# Side-chain swaps in an antibody Fv against a Leuconostoc helix-turn-helix protein

The target is a helix-turn-helix domain-containing protein from Leuconostoc: MNRLKELRLERGLTLKYMQLGTGINFTTLSKYENNIQQPKLETWELLADYFDVDPEYLVGWSDVKRKELISGTAKNVQQKSD

The starting Fv, with its heavy (H:) and light (L:) chains each numbered sequentially, is: VH: QVQLQESGPGLVKPSETLSLTCTVSGFSIKSEMLHWVRQAPGKGLEWLGVIRIRGRTYYNTPFTSRLTISVDTSKNQFSLKLSSVTAADTAVYYCARIDGNLRIHWGQGTLVTVSS VL: EIVLTQSPDFQSVTPKEKVTITCRASQSIDTELHWYQQKPDQSPKLLIKHASTLVSGIPSRFSGSGSGTDFTLTINSLEAEDAATYYCQQVDSYPLTFGQGTKLEIK

Predicted starting complex, target first:
């Protein structure tokens, strides 16, 4: 399960508002957040930029909103908006 | 903290191009949504347009032929250009950012006077 | 283009009383309407987002209601500091539009 709906609701956003910001039709956004349709990689990157999180967090592969790269080891960086 | 600051000439001659810059600090402006709004003296707020993710723009109908909004991510700056100005374009110009958390960050506004 | 019509244009109000400002949209905008407060020589300040959600840090005497075409901003127990001009803004579709404003003065 991806985090699109979680992040949208956490921030009090409507799908129509996200359409204004991303340019993605709000019905398509609904399909993405409910796992009815999968975005392409480029669209995942767009949505991750929109929410200011790493793409792997958005797609549900990570519990870390943003990673900080440290020599040879990634370190967790927690987003303030939690 | 997020801050926005408008800058540019306070006086512009009729028929010339009004040019403003909004300098942003406190976050990276890559793929962010930024609005320009103006207010003529003693009048209401007028939405001019937006630049949004991947540089996509939308301009208010009266301005579609005269308005250009752009972004320079390396400088954390947004720009507004309004061509062929008249006295009717005299206003305080605001840049404003609405983030994904619905936080709205207004610039201080800058008065631009169009006068010969 | 979605036209927003505010009412009244101007109101002079006694402190401690309730103030109601309306905004009517020319077509349905669901709940996609914001309310702003603007004092002289200041940038507008967001009060209410999405018709009814109070912004963090805004006094609880402010509230918003409505959906579709008819929206209301309410100030319960007006304070002297609430003298300002109030604007509604729709965020349903481009071009974004503002109401003409309601100027509120204290008697």
């Amino acid at each position: 399960m991806n985090r699109l709906k979680e992040l949208r609701l956490e921030r009090g956003l409507t799908l129509k508002y996200m359409q204004l910001g991303t340019g993605i039709n709000f019905t398509t956004l609904s399909k993405y957040e409910n796992n009815i349709q999968q975005p392409k990689l480029e669209t995942w990157e767009l949505l991750a930029d929109y929410f200011d999180v790493d793409p792997e967090y958005l797609v549900g592969w990570s519990d870390v909103k943003r990673k900080e790269l440290i020599s040879g080891t990634a370190k967790n960086v927690q987003q303030k908006s939690d | 903290q997020v801050q926005l600051q408008e800058s540019g000439p306070g006086l512009v001659k009729p028929s010339e191009t009004l040019s403003l810059t909004c300098t942003v600090s406190g976050f990276s402006i890559k793929s962010e949504m930024l609005h320009w709004v103006r207010q003529a003296p003693g009048k209401g707020l007028e939405w001019l347009g937006v630049i949004r993710i991947r540089g996509r723009t939308y301009y208010n109908t009266p301005f579609t032929s005269r308005l250009t909004i752009s972004v320079d991510t390396s400088k954390n700056q947004f720009s507004l250009k309004l061509s062929s100005v008249t006295a009717a374009d005299t206003a305080v110009y605001y840049c404003a950012r609405i983030d994904g958390n619905l936080r709205i960050h207004w610039g201080q506004g800058t008065l631009v006077t169009v006068s010969s | 283009e979605i036209v927003l019509t505010q009412s009244p244009d101007f109101q002079s109000v006694t402190p401690k009383e309730k103030v109601t400002i309306t905004c009517r949209a020319s077509q349905s905008i669901d709940t996609e309407l914001h309310w702003y407060q603007q004092k002289p020589d200041q940038s507008p300040k967001l009060l209410i987002k999405h018709a009814s959600t109070l912004v963090s840090g805004i006094p609880s005497r402010f509230s918003g209601s409505g959906s579709g075409t008819d929206f209301t901003l309410t100030i319960n127990s007006l304070e002297a500091e609430d003298a300002a001009t109030y604007y509604c803004q729709q965020v349903d579709s481009y071009p974004l539009t503002f109401g003409q404003g309601t100027k509120l003065e204290i008697k």

All structures and binding changes described here are computed predictions, not experimental observations.

## H:R52M

With the starting Fv as the template, H:R52M in CDR-H2 is predicted to be harmless. Arginine hydrogen-bonds to the backbone of target L20, whereas methionine rests against target G21. The pose shifts, costing L:Y94 its hydrogen bond but giving H:R54 a salt bridge to target D52. Gains and losses may cancel, and the template stays.

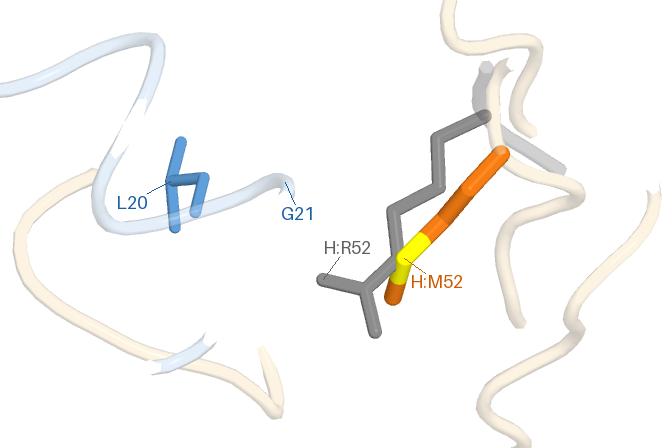
H:R52M beside target L20 and G21, with the old side chain gray, the new one orange and target residues blue. Dashes in these pictures mark polar contacts in a single prediction; the text goes by what most predictions agree on, which may be fewer bonds.

## L:S93A

Computed binding holds steady with L:S93A in CDR-L3. Serine and alanine both only graze target L20, so the hydroxyl seems to contribute little.

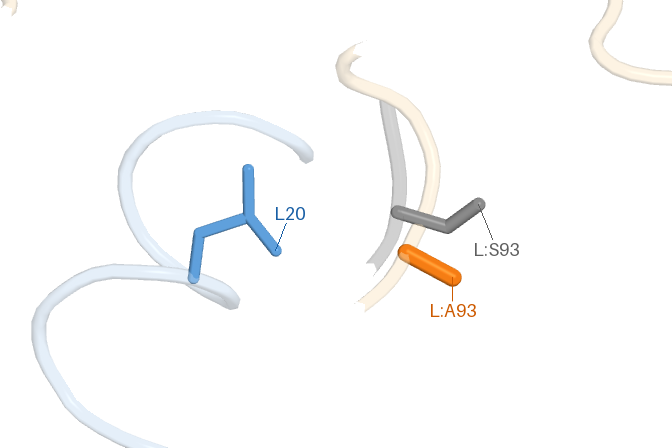
L:S93A beside target L20.

## H:N101H

The CDR-H3 swap H:N101H leaves the modelled interaction about as strong. Asparagine brushes target R11, and histidine brushes neighbouring G12. Neither engages much, and added packing between H:I53 and target D49 brings no evident benefit.

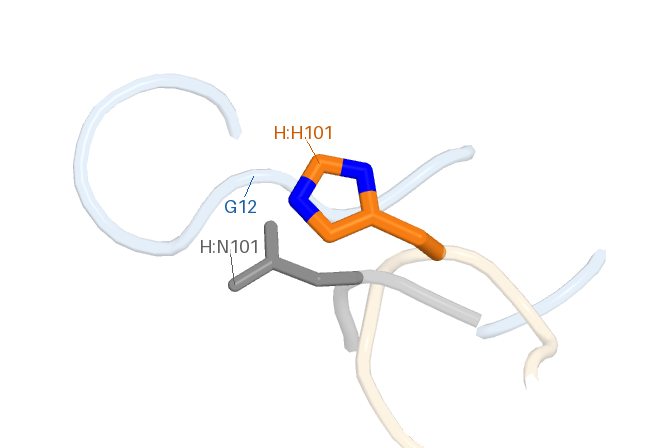
H:N101H beside target G12.

## H:R52N

The H:R52N variant is predicted to bind more weakly. Asparagine may be too short to reproduce arginine's hydrogen bond to the target L20 backbone, yet methionine loses that bond harmlessly. A short polar group may lack methionine's compensating packing, but this variant cannot be placed reliably, so the cause is uncertain.

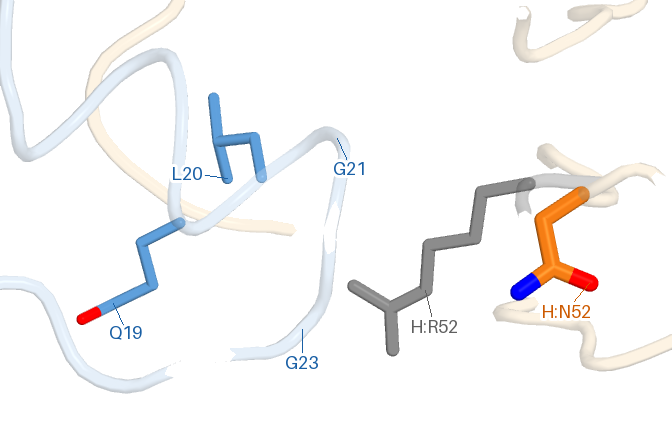
H:R52N laid onto the template's pose, near target Q19, L20, G21 and G23.

## L:H50T

In CDR-L2, L:H50T makes little difference to computed binding. The histidine ring lies against target Y17, while the smaller threonine finds no lasting contact. Several other binder residues surround that tyrosine, which may cushion the loss.

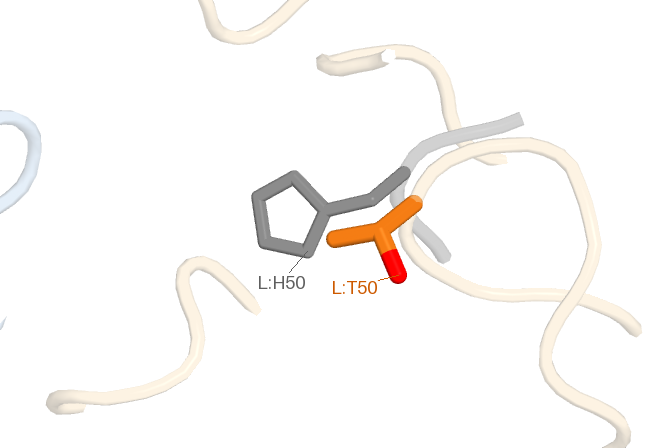
L:H50T, with no target residue near enough to draw.

## H:I53K and L:V91M

Together, H:I53K in CDR-H2 and L:V91M in CDR-L3 are predicted to be harmless. Isoleucine packs against target T22, L46 and Y50; lysine keeps only Y50, adding a hydrogen bond to its backbone. Methionine gives up valine's contact with target Y17 and skims L20. The pose also moves, so the separate effects cannot be untangled.

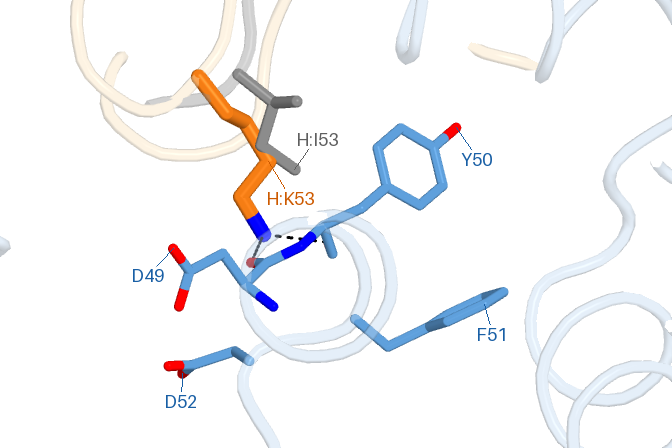
H:I53K near target D49, Y50, F51 and D52.

## H:N101D and L:D92I

Pairing H:N101D with the CDR-L3 swap L:D92I leaves computed binding level. Aspartate loses asparagine's faint contact with target R11, and isoleucine trades a salt bridge to target K16 for packing against Q19. In the shifted pose, H:R54 and H:R56 form salt bridges to target D52 and D49, respectively, perhaps making up the difference.

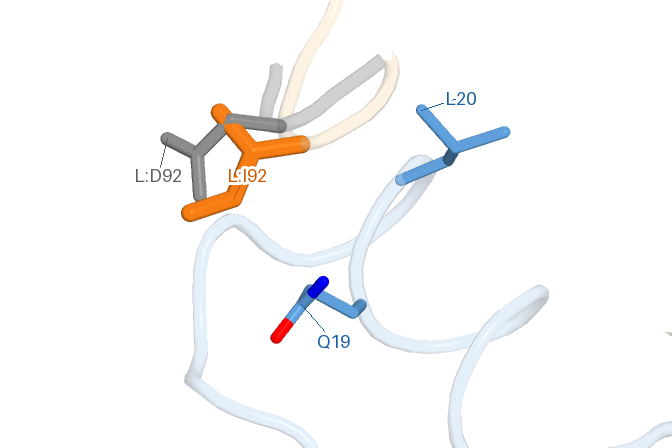
L:D92I beside target Q19 and L20.

## L:E32G

The modelled interaction is essentially unchanged by L:E32G in CDR-L1. Glutamate packs against target T14 and hydrogen-bonds to it. Glycine does neither, which suggests that these contacts are dispensable here.

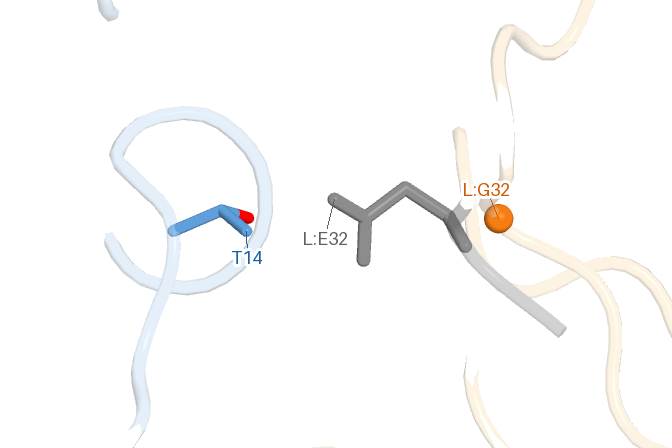
L:E32G beside target T14.

## L:H50Y and L:D92W

Combining L:H50Y and L:D92W is predicted to weaken binding. Larger aromatics replace the histidine on target Y17 and the aspartate paired with target K16. Earlier variants tolerate losing either contact, so crowding is plausible, but there is no dependable pose to confirm it. The starting Fv remains the template.

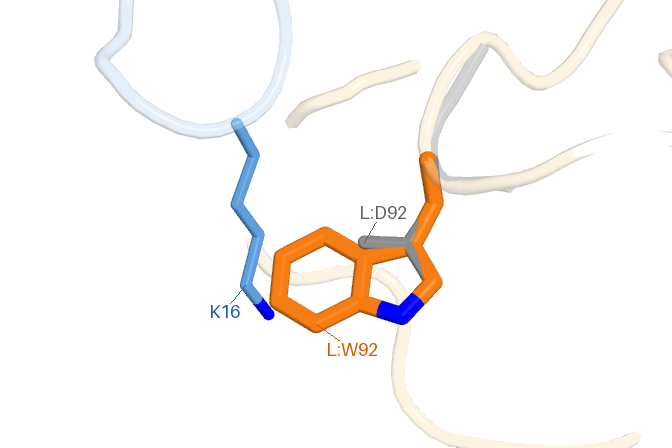
L:D92W laid onto the template's pose, beside target K16.

## H:S31N

Computed binding goes up with H:S31N in CDR-H1. Serine scarcely reaches target D49, whereas asparagine hydrogen-bonds to its backbone, and H:I53 now packs against the same residue. The longer amide probably supplies the reach that the hydroxyl lacks. This variant becomes the template.

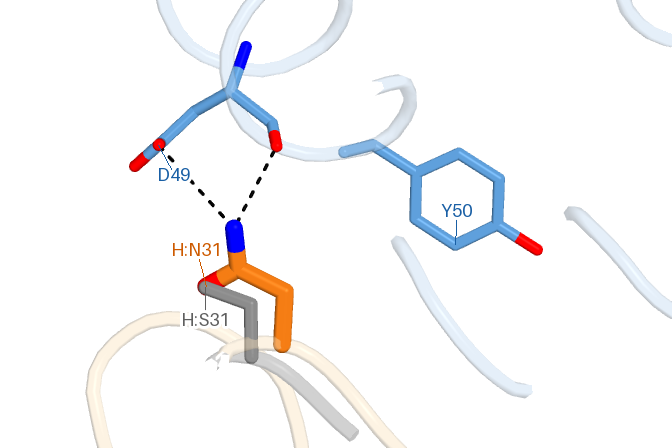
H:S31N beside target D49 and Y50.

## L:S93G

On the new template, L:S93G is predicted to be harmless. Glycine, like serine and alanine, only skirts target L20, again suggesting that this side chain matters little. Serine stays.

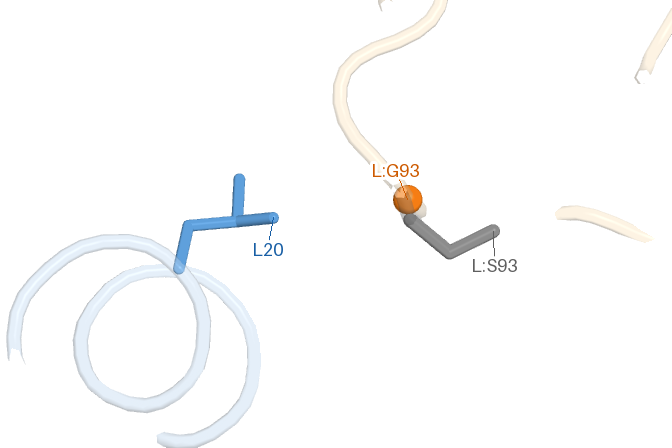
L:S93G beside target L20.

## H:G100F

The CDR-H3 variant H:G100F is predicted to bind about as tightly as the template. Glycine has no stable partner, while phenylalanine lays its ring against target Y17. An extra contact need not bring a net gain, and the swap is not kept.

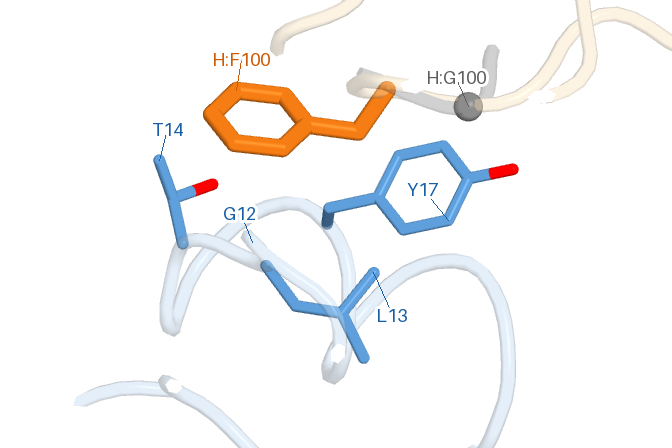
H:G100F near target G12, L13, T14 and Y17.

## H:R52V

With H:R52V, the modelled interaction gets much stronger. Arginine's hydrogen bond to the target L20 backbone and its packing against G21 give way to light contact with both. Meanwhile, L:H50 and L:V91 regain the packing on target Y17 seen in the starting Fv.

Valine's own contacts hardly explain so large a change. A compact nonpolar residue may let the surrounding loops settle better, which would fit the lack of benefit from long methionine and the penalty for polar asparagine, although both belong to the earlier template. The template now carries H:S31N and H:R52V.

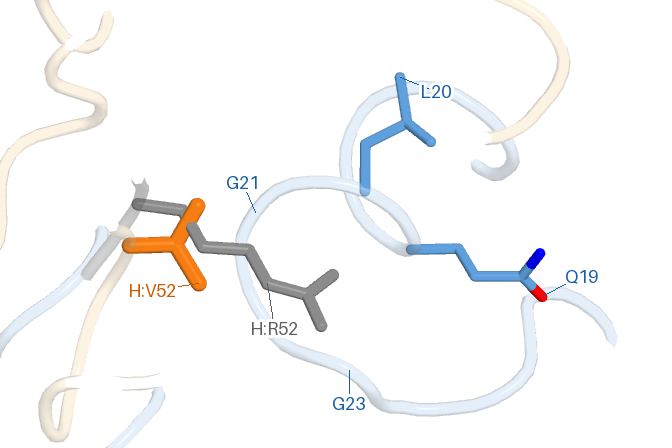
H:R52V near target Q19, L20, G21 and G23.

## H:M33F and L:E32L

Computed binding goes down sharply when H:M33F in CDR-H1 accompanies L:E32L. Phenylalanine keeps methionine's contacts with target Y17, L20 and G21 and adds Y50. Leucine retains glutamate's packing on target K16 but loses T14, hydrogen bond included.

Elsewhere, H:L102 comes away from target L13 and Y17, and L:H50 from target T14, though the H:D99 backbone gains a hydrogen bond to target Y17. The rigid ring may disturb the fit around that tyrosine, but neither swap is tested alone. Both are dropped.

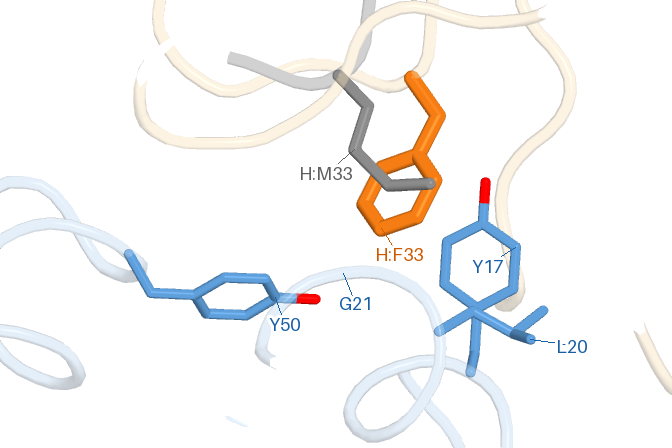
H:M33F among target Y17, L20, G21 and Y50.

## H:N31R

The H:N31R variant is predicted to bind far more weakly. In the current template, asparagine only grazes target D49. Arginine hydrogen-bonds to that residue's backbone and forms salt bridges with target D49 and D52, but also approaches the positive target R66. Repulsion and the cost of stripping water from charged groups may outweigh these attractive-looking contacts. Asparagine stays.

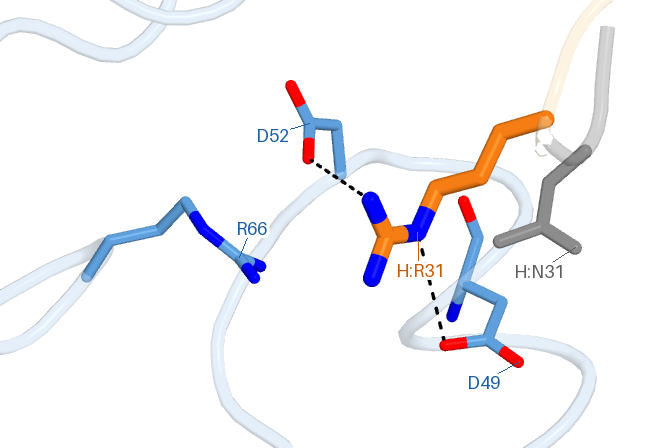
H:N31R near target D49, D52 and R66.

## H:G100L

H:G100L has no clear effect on computed binding. Glycine now lightly touches target R11 and L13, while leucine reaches target Y50 and F51. As with phenylalanine, added hydrophobic contact seems to buy nothing, so the template keeps glycine.

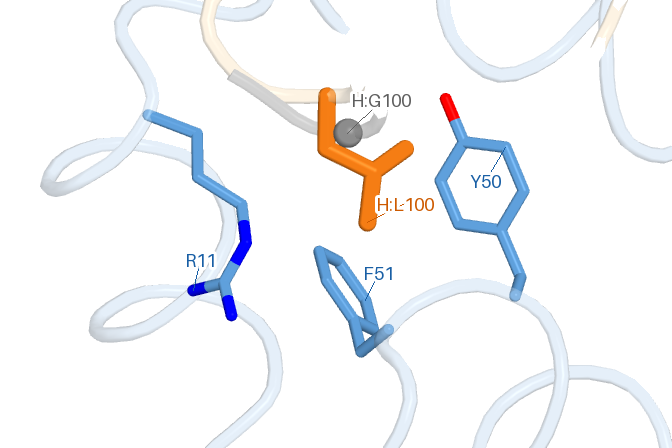
H:G100L near target R11, Y50 and F51.

## H:I98V and H:N101Y

The CDR-H3 swaps H:I98V and H:N101Y are together predicted to strengthen binding. Valine, like the isoleucine it replaces, just brushes target Y17. Tyrosine keeps asparagine's packing against target R11 and extends to S81. Its broad ring offers a plausible explanation, but the gain belongs to the pair, and both are carried forward.

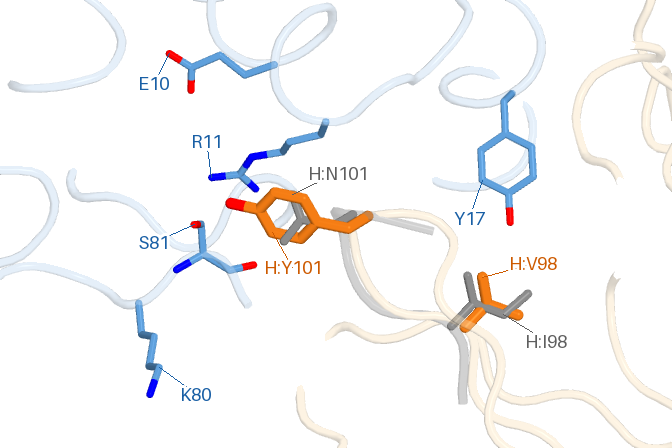
H:I98V and H:N101Y with target E10, R11, Y17, K80 and S81.

## H:S31N, H:R52V, H:I98V and H:N101Y together

This last variant is the best overall, with a confidently modelled interface, and is predicted to bind far more tightly than the starting Fv. Its sequence is: VH: QVQLQESGPGLVKPSETLSLTCTVSGFSIKNEMLHWVRQAPGKGLEWLGVIVIRGRTYYNTPFTSRLTISVDTSKNQFSLKLSSVTAADTAVYYCARVDGYLRIHWGQGTLVTVSS VL: EIVLTQSPDFQSVTPKEKVTITCRASQSIDTELHWYQQKPDQSPKLLIKHASTLVSGIPSRFSGSGSGTDFTLTINSLEAEDAATYYCQQVDSYPLTFGQGTKLEIK

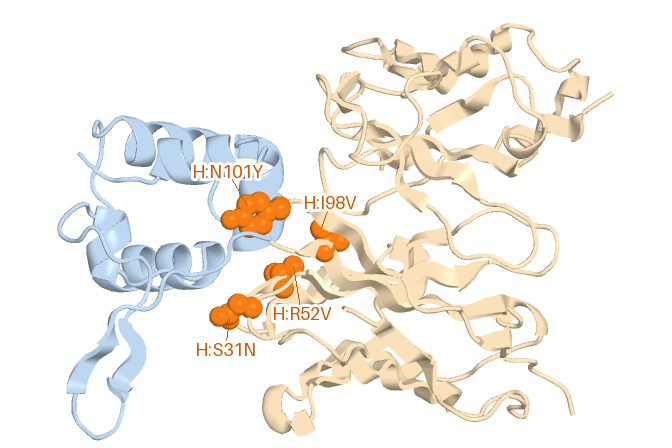
The whole complex, with the target pale blue, the binder pale orange and the side chains from H:S31N, H:R52V, H:I98V and H:N101Y as orange spheres.

## What this target wants from a binder

The predictions favor nonpolar and aromatic cover over target Y17, L20 and G21, supplied by H:M33, H:V52, H:L102, L:H50, L:V91 and L:Y94. Around this patch, acidic L:D30 and L:D92 pair with target K16, H:R54 pairs with target D49, and H:I53 rests on target D49 and Y50, though some of these contacts can be traded for others.

The clearest modelled preferences are a compact hydrophobic residue at H:52 and a neutral amide at H:31, along with valine at H:98 combined with tyrosine at H:101. Trimming L:93 or enlarging H:100 changes little.

The predictions argue against asparagine at H:52, arginine at H:31 near target R66, and the pairs H:M33F with L:E32L and L:H50Y with L:D92W. Overall, they favor side chains that preserve their neighbours' fit over those that merely add contacts.